# Editing an antibody Fv against a tail assembly chaperone

Target, a tail assembly chaperone from Pseudomonadota: MFKLDFSDTYPWPVEVALIDDKGKTKKTRFVAVFRRLNRHEVESLLDETKSGEIDDAEFCRRVVEDWKEVIDADGNPLQFSPQNLDAVIEIVPVAGCIVRSWFDSIAEGARKN

Starting Fv: VH: QVQLVQSGAEVKKPGSSVKVSCKSSGGPIDAYQVSWVRQAPGQGLDWMGGILPIFDYIAYAQKFQGRVTISADIFSNTAYMELNSLTSEDTAVYFCARDSDTPGTMALAVWGQGTTVTVSS VL: QSALTQPPAVSGTPGQRVTISCSGSDSKIADYEVNWYQQFPGTAPKLLIYSDDERPSVVPDRFSGSKSGTSASLAISGLQSEDEAEYYCAAAQFLRRLYVFGGGTQLTVL

Co-folded model of the target and the binder:
């Protein structure tokens, strides 16, 4: 049976490889909370990317509603806000990692069905 | 194993159109991008466009915009490419290829056998 | 016209290490993932390298890829006569779902 009471968002892991303060690559991850877009919204978003109207950063702003497991330099939880999202996606290669993870989340649902 | 099987060779007259099919077996195409790539005799690979079937999202290379139509039928697990207003310069082998199933990856991992289209008067 | 430039031909002898370059000056190419494909005459291309430097498990480890700036490289160590083929780089733009192929490089094993 198909249940129609899904929440407007869903959590999805994002893995990022960053260079640590010792010059070594360190894999880290956080949980993005993505907007649950309907088919028409996805098509519209992808059309904007095709035209070049939006880049990875703007894509992230469109699909990310919240996050979990993001910490600041002092190790304290970093609250989600548009300003904090902008700061995080400026870190190379974070925006691209979010976009790839979003596509994985959409494809994962289709594969399982 | 995922396999892509394309329709057979075609001989066409200038001004006509051709529609090539690409049927997947051993795995679905609905969640994966299927691309069309052509290769004229003695020439390199030329990406024409691709489709993400579950979104009906289609991207075309600028060179082919307006002459090519790419589509998919998820029920028959088949992708299609139609090229209109053919000229002798469209004589080529046309390949379909599906993206890898590796998460976060864009790479043409599975290729069809190719379909030879010959355009001659 | 390709946005990616490859040398049209490269040659080597068995056992040698050869490299095939793939370059673009476009800042967008620096943001792309680079793939490498091998093609024998009369056959479909075969994926060798994806995501700049990743190798499918069926591909021998003497094939390797790298990317630095707007340039990418395919290296083939321990060159064998069976490596004689045409090699293509391709740039994959993940967000727009676009591919662009390089012009191809014919590798001859002498």

Every structure and binding outcome below was computed, not measured. Binder residues carry HC (heavy chain) or LC (light chain) and are numbered sequentially along each chain; residues without a chain label belong to the target.

The starting Fv sat on a largely helical site. HC Phe55 packed against Val42, Leu46 and Ile106, HC Tyr57 against Leu46 and Lys50, and CDR-H1 against Ala110 and Arg111. LC Phe94 and LC Leu95 covered the region around Val99, Phe103 and Phe59, while LC Glu33 formed a salt bridge with Arg100. Each round edited the best design so far, the incumbent.

## Round 1: LC Leu95His

Carrying LC Leu95His, the Fv was predicted to be a weaker binder than the incumbent. In CDR-L3, the leucine had packed against Thr49, Asp55, Asp56 and Phe59, its backbone hydrogen-bonding to Thr49. Histidine yielded no reliable pose, so its contacts were unknown, but a flat, polar ring may have suited this spot poorly. The starting design stayed.

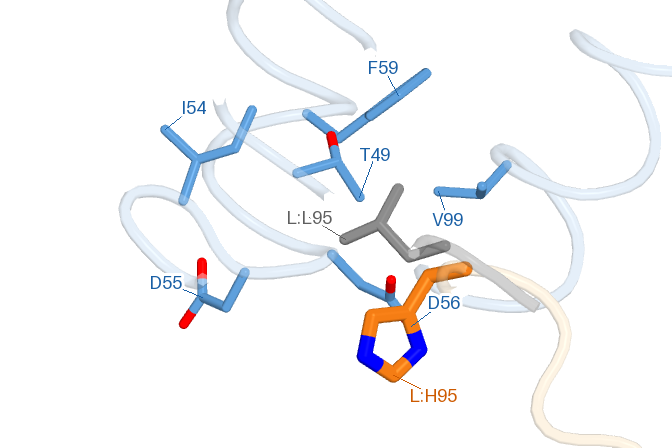
LC Leu95His near Thr49, Asp56 and Phe59, with the old side chain gray, the new one orange and target residues blue. Throughout, dashed lines are the polar contacts of just the one model drawn; the text goes by what most predictions agree on, which may be fewer bonds.

## Round 2: HC Ala31Gly

With HC Ala31Gly installed, the Fv was expected to prove a superior binder. The alanine had rested on Ala110; glycine instead made a backbone hydrogen bond to Arg111, and neighboring HC Asp30 gained packing on Ala110. Removing the methyl group probably let CDR-H1 settle against the helix. This became the incumbent.

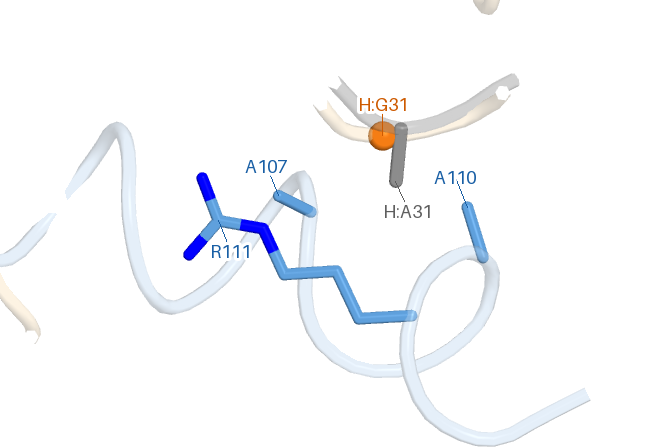
HC Ala31Gly beside Ala107, Ala110 and Arg111.

## Round 3: HC Asp30Glu, HC Tyr57Phe and HC Gly104Phe

For this triple variant, predicted binding deteriorated sharply. Beforehand, HC Asp30 had packed on Ala110, HC Tyr57 on Leu46 and Lys50, and the HC Gly104 backbone in CDR-H3 had hydrogen-bonded to Arg100 and Asp104. The variant could not be placed confidently, leaving no contacts to explain the loss or single out an edit. All three were dropped.

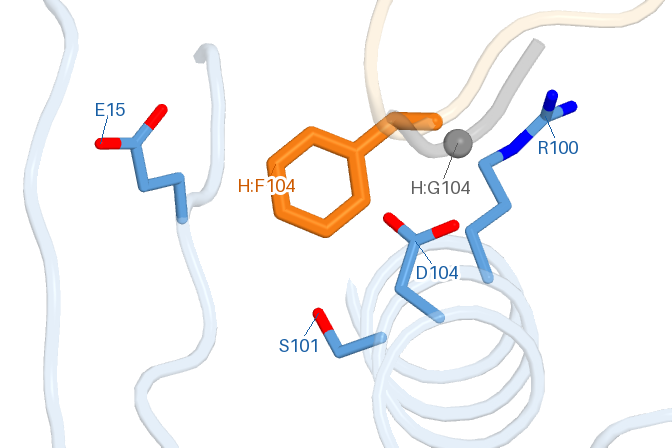
HC Gly104Phe near Glu15, Arg100, Ser101 and Asp104.

## Round 4: HC Asp30Asn, HC Gly31Ala and LC Phe94Tyr

Under these edits, modelled binding was worse. HC Asn30 only grazed Ala110, and HC Ala31 traded the Arg111 hydrogen bond for packing, reversing round 2. LC Tyr94 kept Arg100 but left the nonpolar Val99 and Phe103. Backbone hydrogen bonds from HC Ile54 to Arg39 and HC Gly104 to Arg100 also vanished. The restored alanine plausibly contributed, and the incumbent stood.

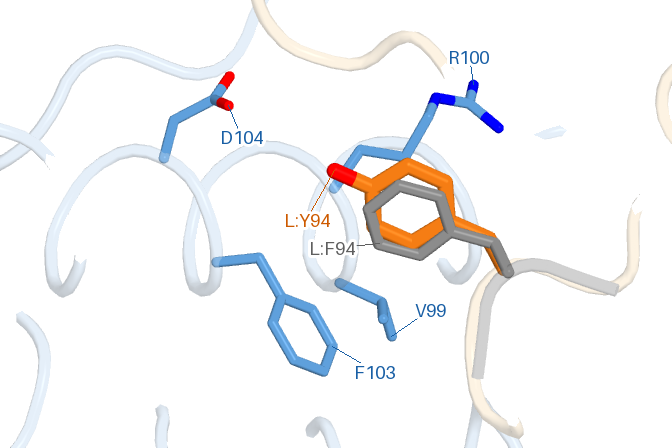
LC Phe94Tyr beside Val99, Arg100, Phe103 and Asp104.

## Round 5: HC Pro28Leu, HC Tyr32Phe and LC Glu33Pro

Carrying these edits, the computed complex appeared more stable than the incumbent's. HC Leu28 stayed peripheral, like the proline, and HC Phe32 packed on Arg111 as tyrosine had. In CDR-L1, LC Pro33 gave up the Arg100 salt bridge, while LC Glu54 gained one with Lys27. LC Phe94 lost Val99 and Phe103. These mixed changes did not clearly explain the gain. All three edits were kept.

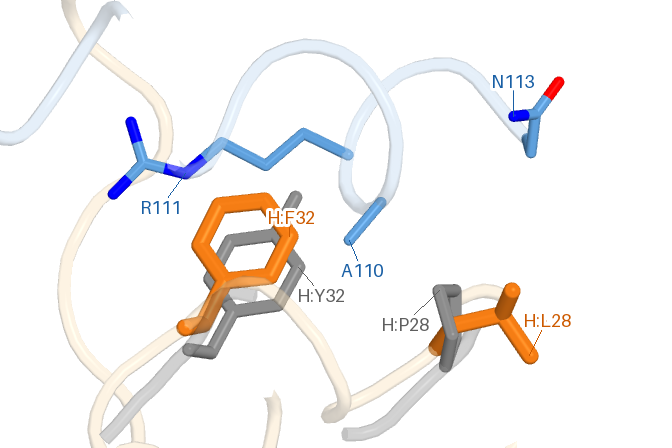
HC Pro28Leu and HC Tyr32Phe near Ala110, Arg111 and Asn113.

## Round 6: HC Phe55Asp

The HC Phe55Asp variant was predicted to bind far less strongly than the incumbent. This CDR-H2 ring had covered Val42, Leu46 and Ile106, and with aspartate no dependable pose emerged. A short carboxylate offers little nonpolar surface and is costly to strip of water, which likely made it unsuited to this hydrophobic patch. Phenylalanine was retained.

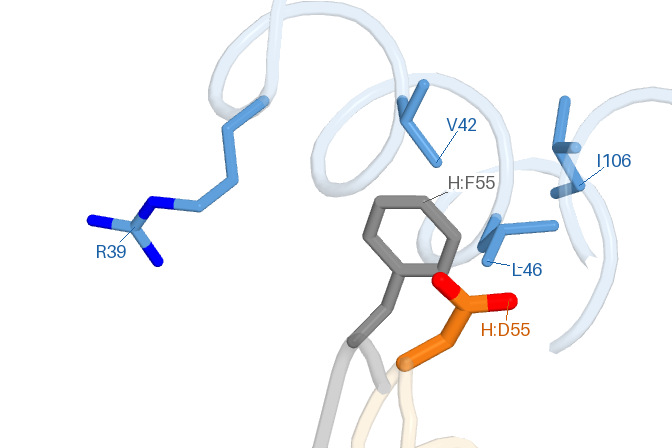
HC Phe55Asp near Arg39, Val42, Leu46 and Ile106.

## Round 7: HC Phe55Trp and HC Gly104Phe

Carrying both edits, the Fv was probably a stronger binder, according to the prediction. HC Trp55 kept the hydrophobic patch, reached Arg39 and Glu43, and hydrogen-bonded to the Ile106 backbone, something a phenyl ring cannot do. HC Phe104 reached the strand residues Pro13, Val14, Glu15 and Arg29, and its backbone bond moved from Asp104 to Arg100.

Either enlarged surface could have outweighed losses elsewhere, including HC Asp30 packing on Ala110. Both edits were carried forward, so HC Gly104Phe had fared differently here than with its partners in round 3.

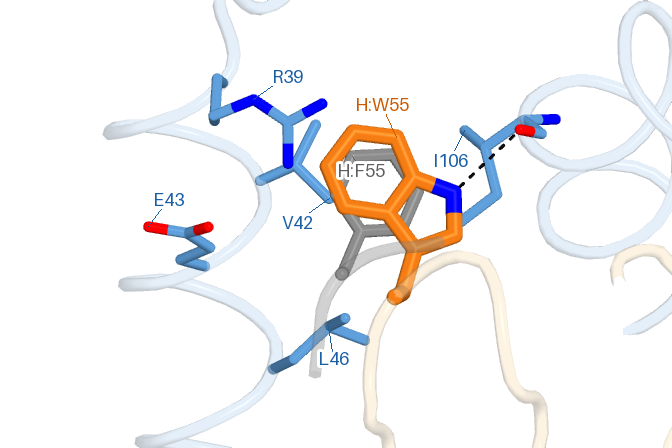
HC Phe55Trp among Arg39, Val42, Glu43, Leu46 and Ile106.

## Round 8: HC Phe32Tyr

With HC Phe32Tyr installed, the Fv was expected to be a roughly equivalent binder. Both rings packed on Arg111, and LC Arg96 picked up Thr49 without evident benefit. The hydroxyl seemed unimportant, which hinted that the gain in round 5 came from the other edits. The incumbent kept phenylalanine.

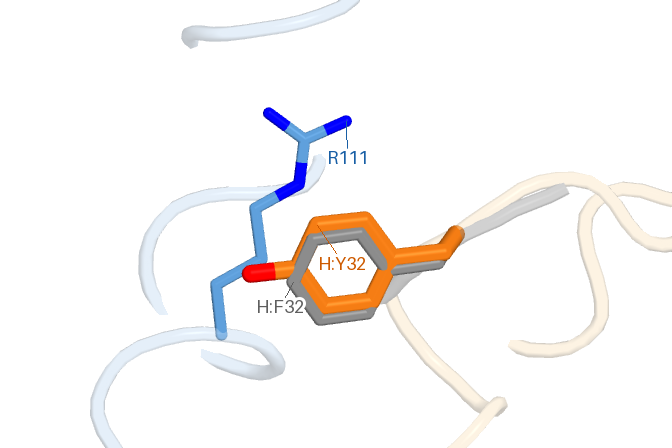
HC Phe32Tyr beside Arg111.

## Round 9: HC Asp30Glu and LC Phe94Ala

For this pair, predicted binding improved. The longer HC Glu30 packed on Ala110, which aspartate had by now only brushed. LC Ala94 lost Gly96 but still met Val99 and Arg100, suggesting that the ring was dispensable. HC Phe104 added a backbone hydrogen bond to Asp104, while HC Tyr57 left Phe103. The pair entered the incumbent with the credit undivided.

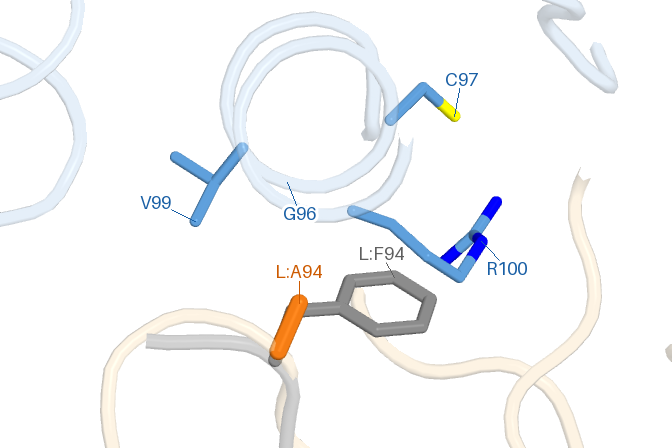
LC Phe94Ala near Gly96, Cys97, Val99 and Arg100.

## Round 10: LC Pro33Tyr and LC Ala94Gly

Under these two edits, computed binding was much worse. LC Tyr33 made more contact than proline, packing on Arg100 and hydrogen-bonding to the Glu15 backbone. However, LC Gly94 lost the packing on Val99 and Arg100, HC Ile54 left Ala110, and HC Phe104 lost its Arg100 bond. Glycine may have loosened CDR-L3, or tyrosine may have shifted the fit. Neither was kept.

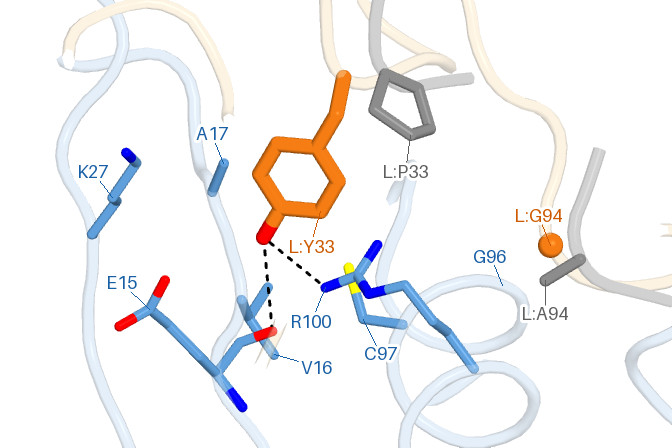
LC Pro33Tyr and LC Ala94Gly near Glu15, Lys27, Gly96 and Arg100.

## Round 11: HC Tyr57Asn and HC Phe104Asp

Carrying this pair, the modelled complex appeared less stable than the incumbent's. HC Asn57 still touched Leu46 and exchanged packing on Lys50 for a hydrogen bond. HC Asp104 lost the strand contacts and the Arg100 bond, and placed a negative charge near the target's own Asp104. Lost packing and repulsion were plausible causes, though not isolated. The incumbent remained.

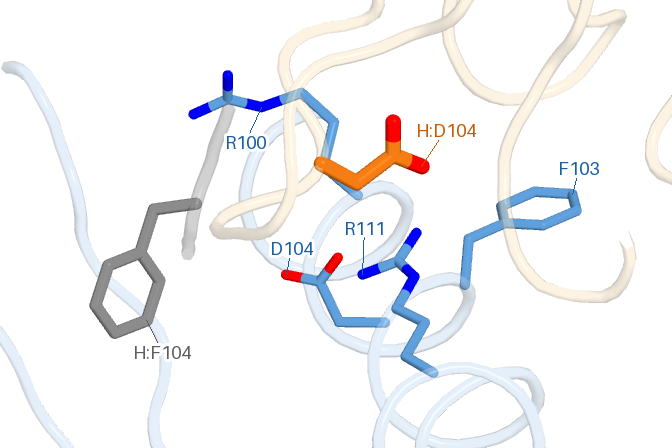
HC Phe104Asp near Arg100, Phe103, Asp104 and Arg111, with the old binder laid onto the new pose.

## Round 12: HC Leu28Asn and HC Phe104Tyr

This variant was predicted to bind about as strongly as the incumbent. HC Asn28 hydrogen-bonded to the Ala110 backbone, whereas leucine had only skimmed Asn113. HC Tyr104 reproduced the phenylalanine's strand packing and backbone bonds. Either ring apparently served, and the added peripheral bond brought no visible advantage. Neither edit was adopted.

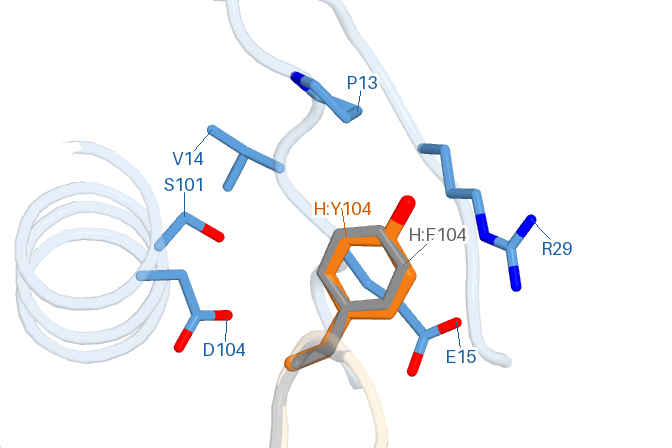
HC Phe104Tyr beside Pro13, Val14, Glu15, Arg29 and Asp104.

## Round 13: HC Gly31Phe and HC Trp55Met

Carrying these edits, the Fv was expected to be a far weaker binder. HC Phe31 packed on Ala110 and Arg111 but lost the backbone bond, and HC Glu30 left Ala110. HC Met55 kept Leu46 and Ile106 and reached Trp102 and Phe103, but gave up Arg39, Val42 and the hydrogen bond to Ile106. Crowding in CDR-H1 and loss of the indole could both have mattered. The pair was discarded.

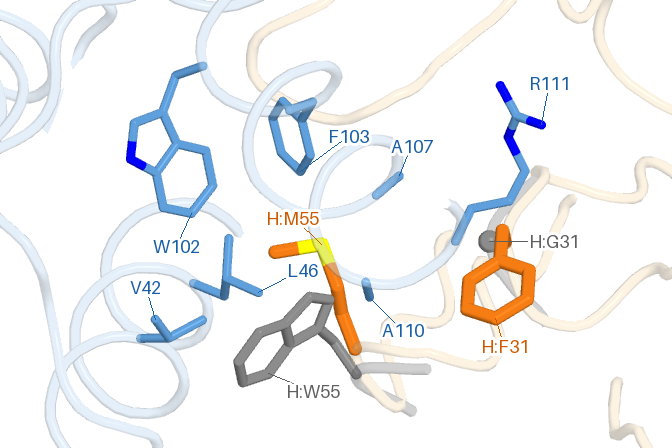
HC Trp55Met and HC Gly31Phe near Val42, Leu46, Phe103, Ala110 and Arg111.

## Round 14: LC Pro33Val

With LC Pro33Val installed, the Fv was computed to be a comparable binder. Valine packed on Arg100, which proline had scarcely reached. That extra contact seemed to add little, so either compact, uncharged residue sufficed. Proline stayed.

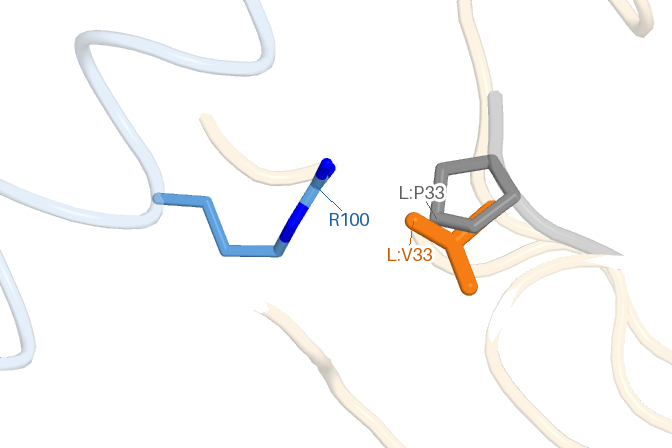
LC Pro33Val beside Arg100.

## Round 15: HC Glu30Lys and LC Leu95Ala

For this double variant, predicted binding fell steeply. HC Lys30 packed on Ala110 as glutamate had, despite the reversed charge. LC Ala95 held Asp56 and gained a backbone bond to it, but lost Thr49, Asp55, Phe59 and Val99. Together with round 1, this pointed toward a need for leucine's nonpolar bulk, although a lysine penalty could not be excluded. The incumbent was unchanged.

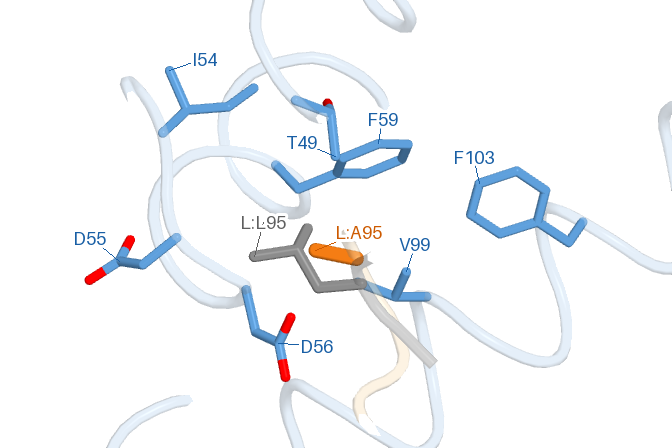
LC Leu95Ala near Thr49, Asp55, Asp56, Phe59 and Val99.

## Round 16: HC Phe104Gln and LC Arg97Trp

Under these edits, modelled binding was far worse. HC Gln104 kept both backbone bonds and hydrogen-bonded to the Glu15 backbone, but lost Pro13, Val14 and Arg29. LC Arg97 had packed on Phe103 despite lying near the like-charged Arg111; tryptophan made no lasting target contact. New polar contacts apparently could not replace the packing lost at the two positions. Both edits were rejected.

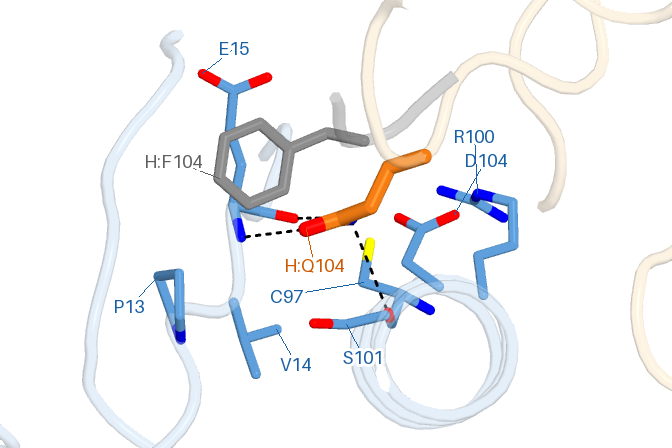
HC Phe104Gln near Pro13, Val14, Glu15, Arg100 and Asp104.

## The final design

The round 9 design was best overall, with a confidently modelled interface and far better predicted binding than the start. It carried HC Pro28Leu, HC Asp30Glu, HC Ala31Gly, HC Tyr32Phe, HC Phe55Trp, HC Gly104Phe, LC Glu33Pro and LC Phe94Ala.

Final Fv: VH: QVQLVQSGAEVKKPGSSVKVSCKSSGGLIEGFQVSWVRQAPGQGLDWMGGILPIWDYIAYAQKFQGRVTISADIFSNTAYMELNSLTSEDTAVYFCARDSDTPFTMALAVWGQGTTVTVSS VL: QSALTQPPAVSGTPGQRVTISCSGSDSKIADYPVNWYQQFPGTAPKLLIYSDDERPSVVPDRFSGSKSGTSASLAISGLQSEDEAEYYCAAAQALRRLYVFGGGTQLTVL

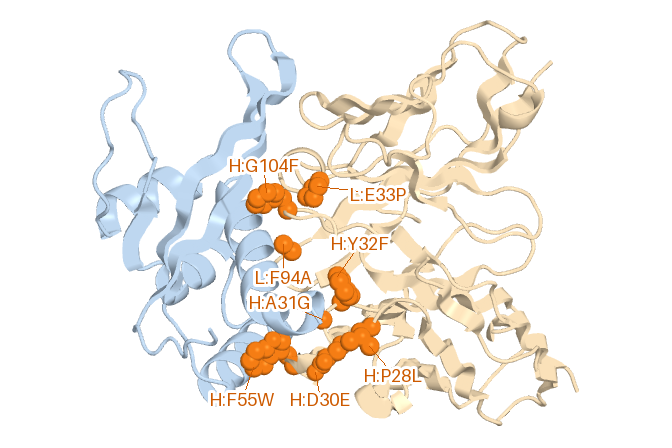
The final complex, with the target pale blue, the binder pale orange and side chains differing from the start as orange spheres.

## What this target wants from a binder

The predictions favored nonpolar bulk at three positions: tryptophan at HC 55 over Val42, Leu46 and Ile106; phenylalanine or tyrosine at HC 104 against the strands; and leucine at LC 95 against Phe59 and Val99. They also favored glycine at HC 31, its backbone bonding to Arg111. The support for tryptophan and for the HC 104 ring came only from combined edits.

Either phenylalanine or tyrosine suited HC 32, and proline or valine suited LC 33. The best design also had glutamate at HC 30, alanine at LC 94, HC Tyr57 on Leu46 and Lys50, and LC Arg97 on Phe103. Its salt bridges from LC Asp53 and LC Glu54 to Lys27 were never tested by an edit.

The clearest choices to avoid were aspartate at HC 55 and histidine at LC 95. Less certainly, the predictions disfavored a side chain at HC 31, aspartate or glutamine at HC 104, and trimming LC 94 to glycine or LC 95 to alanine.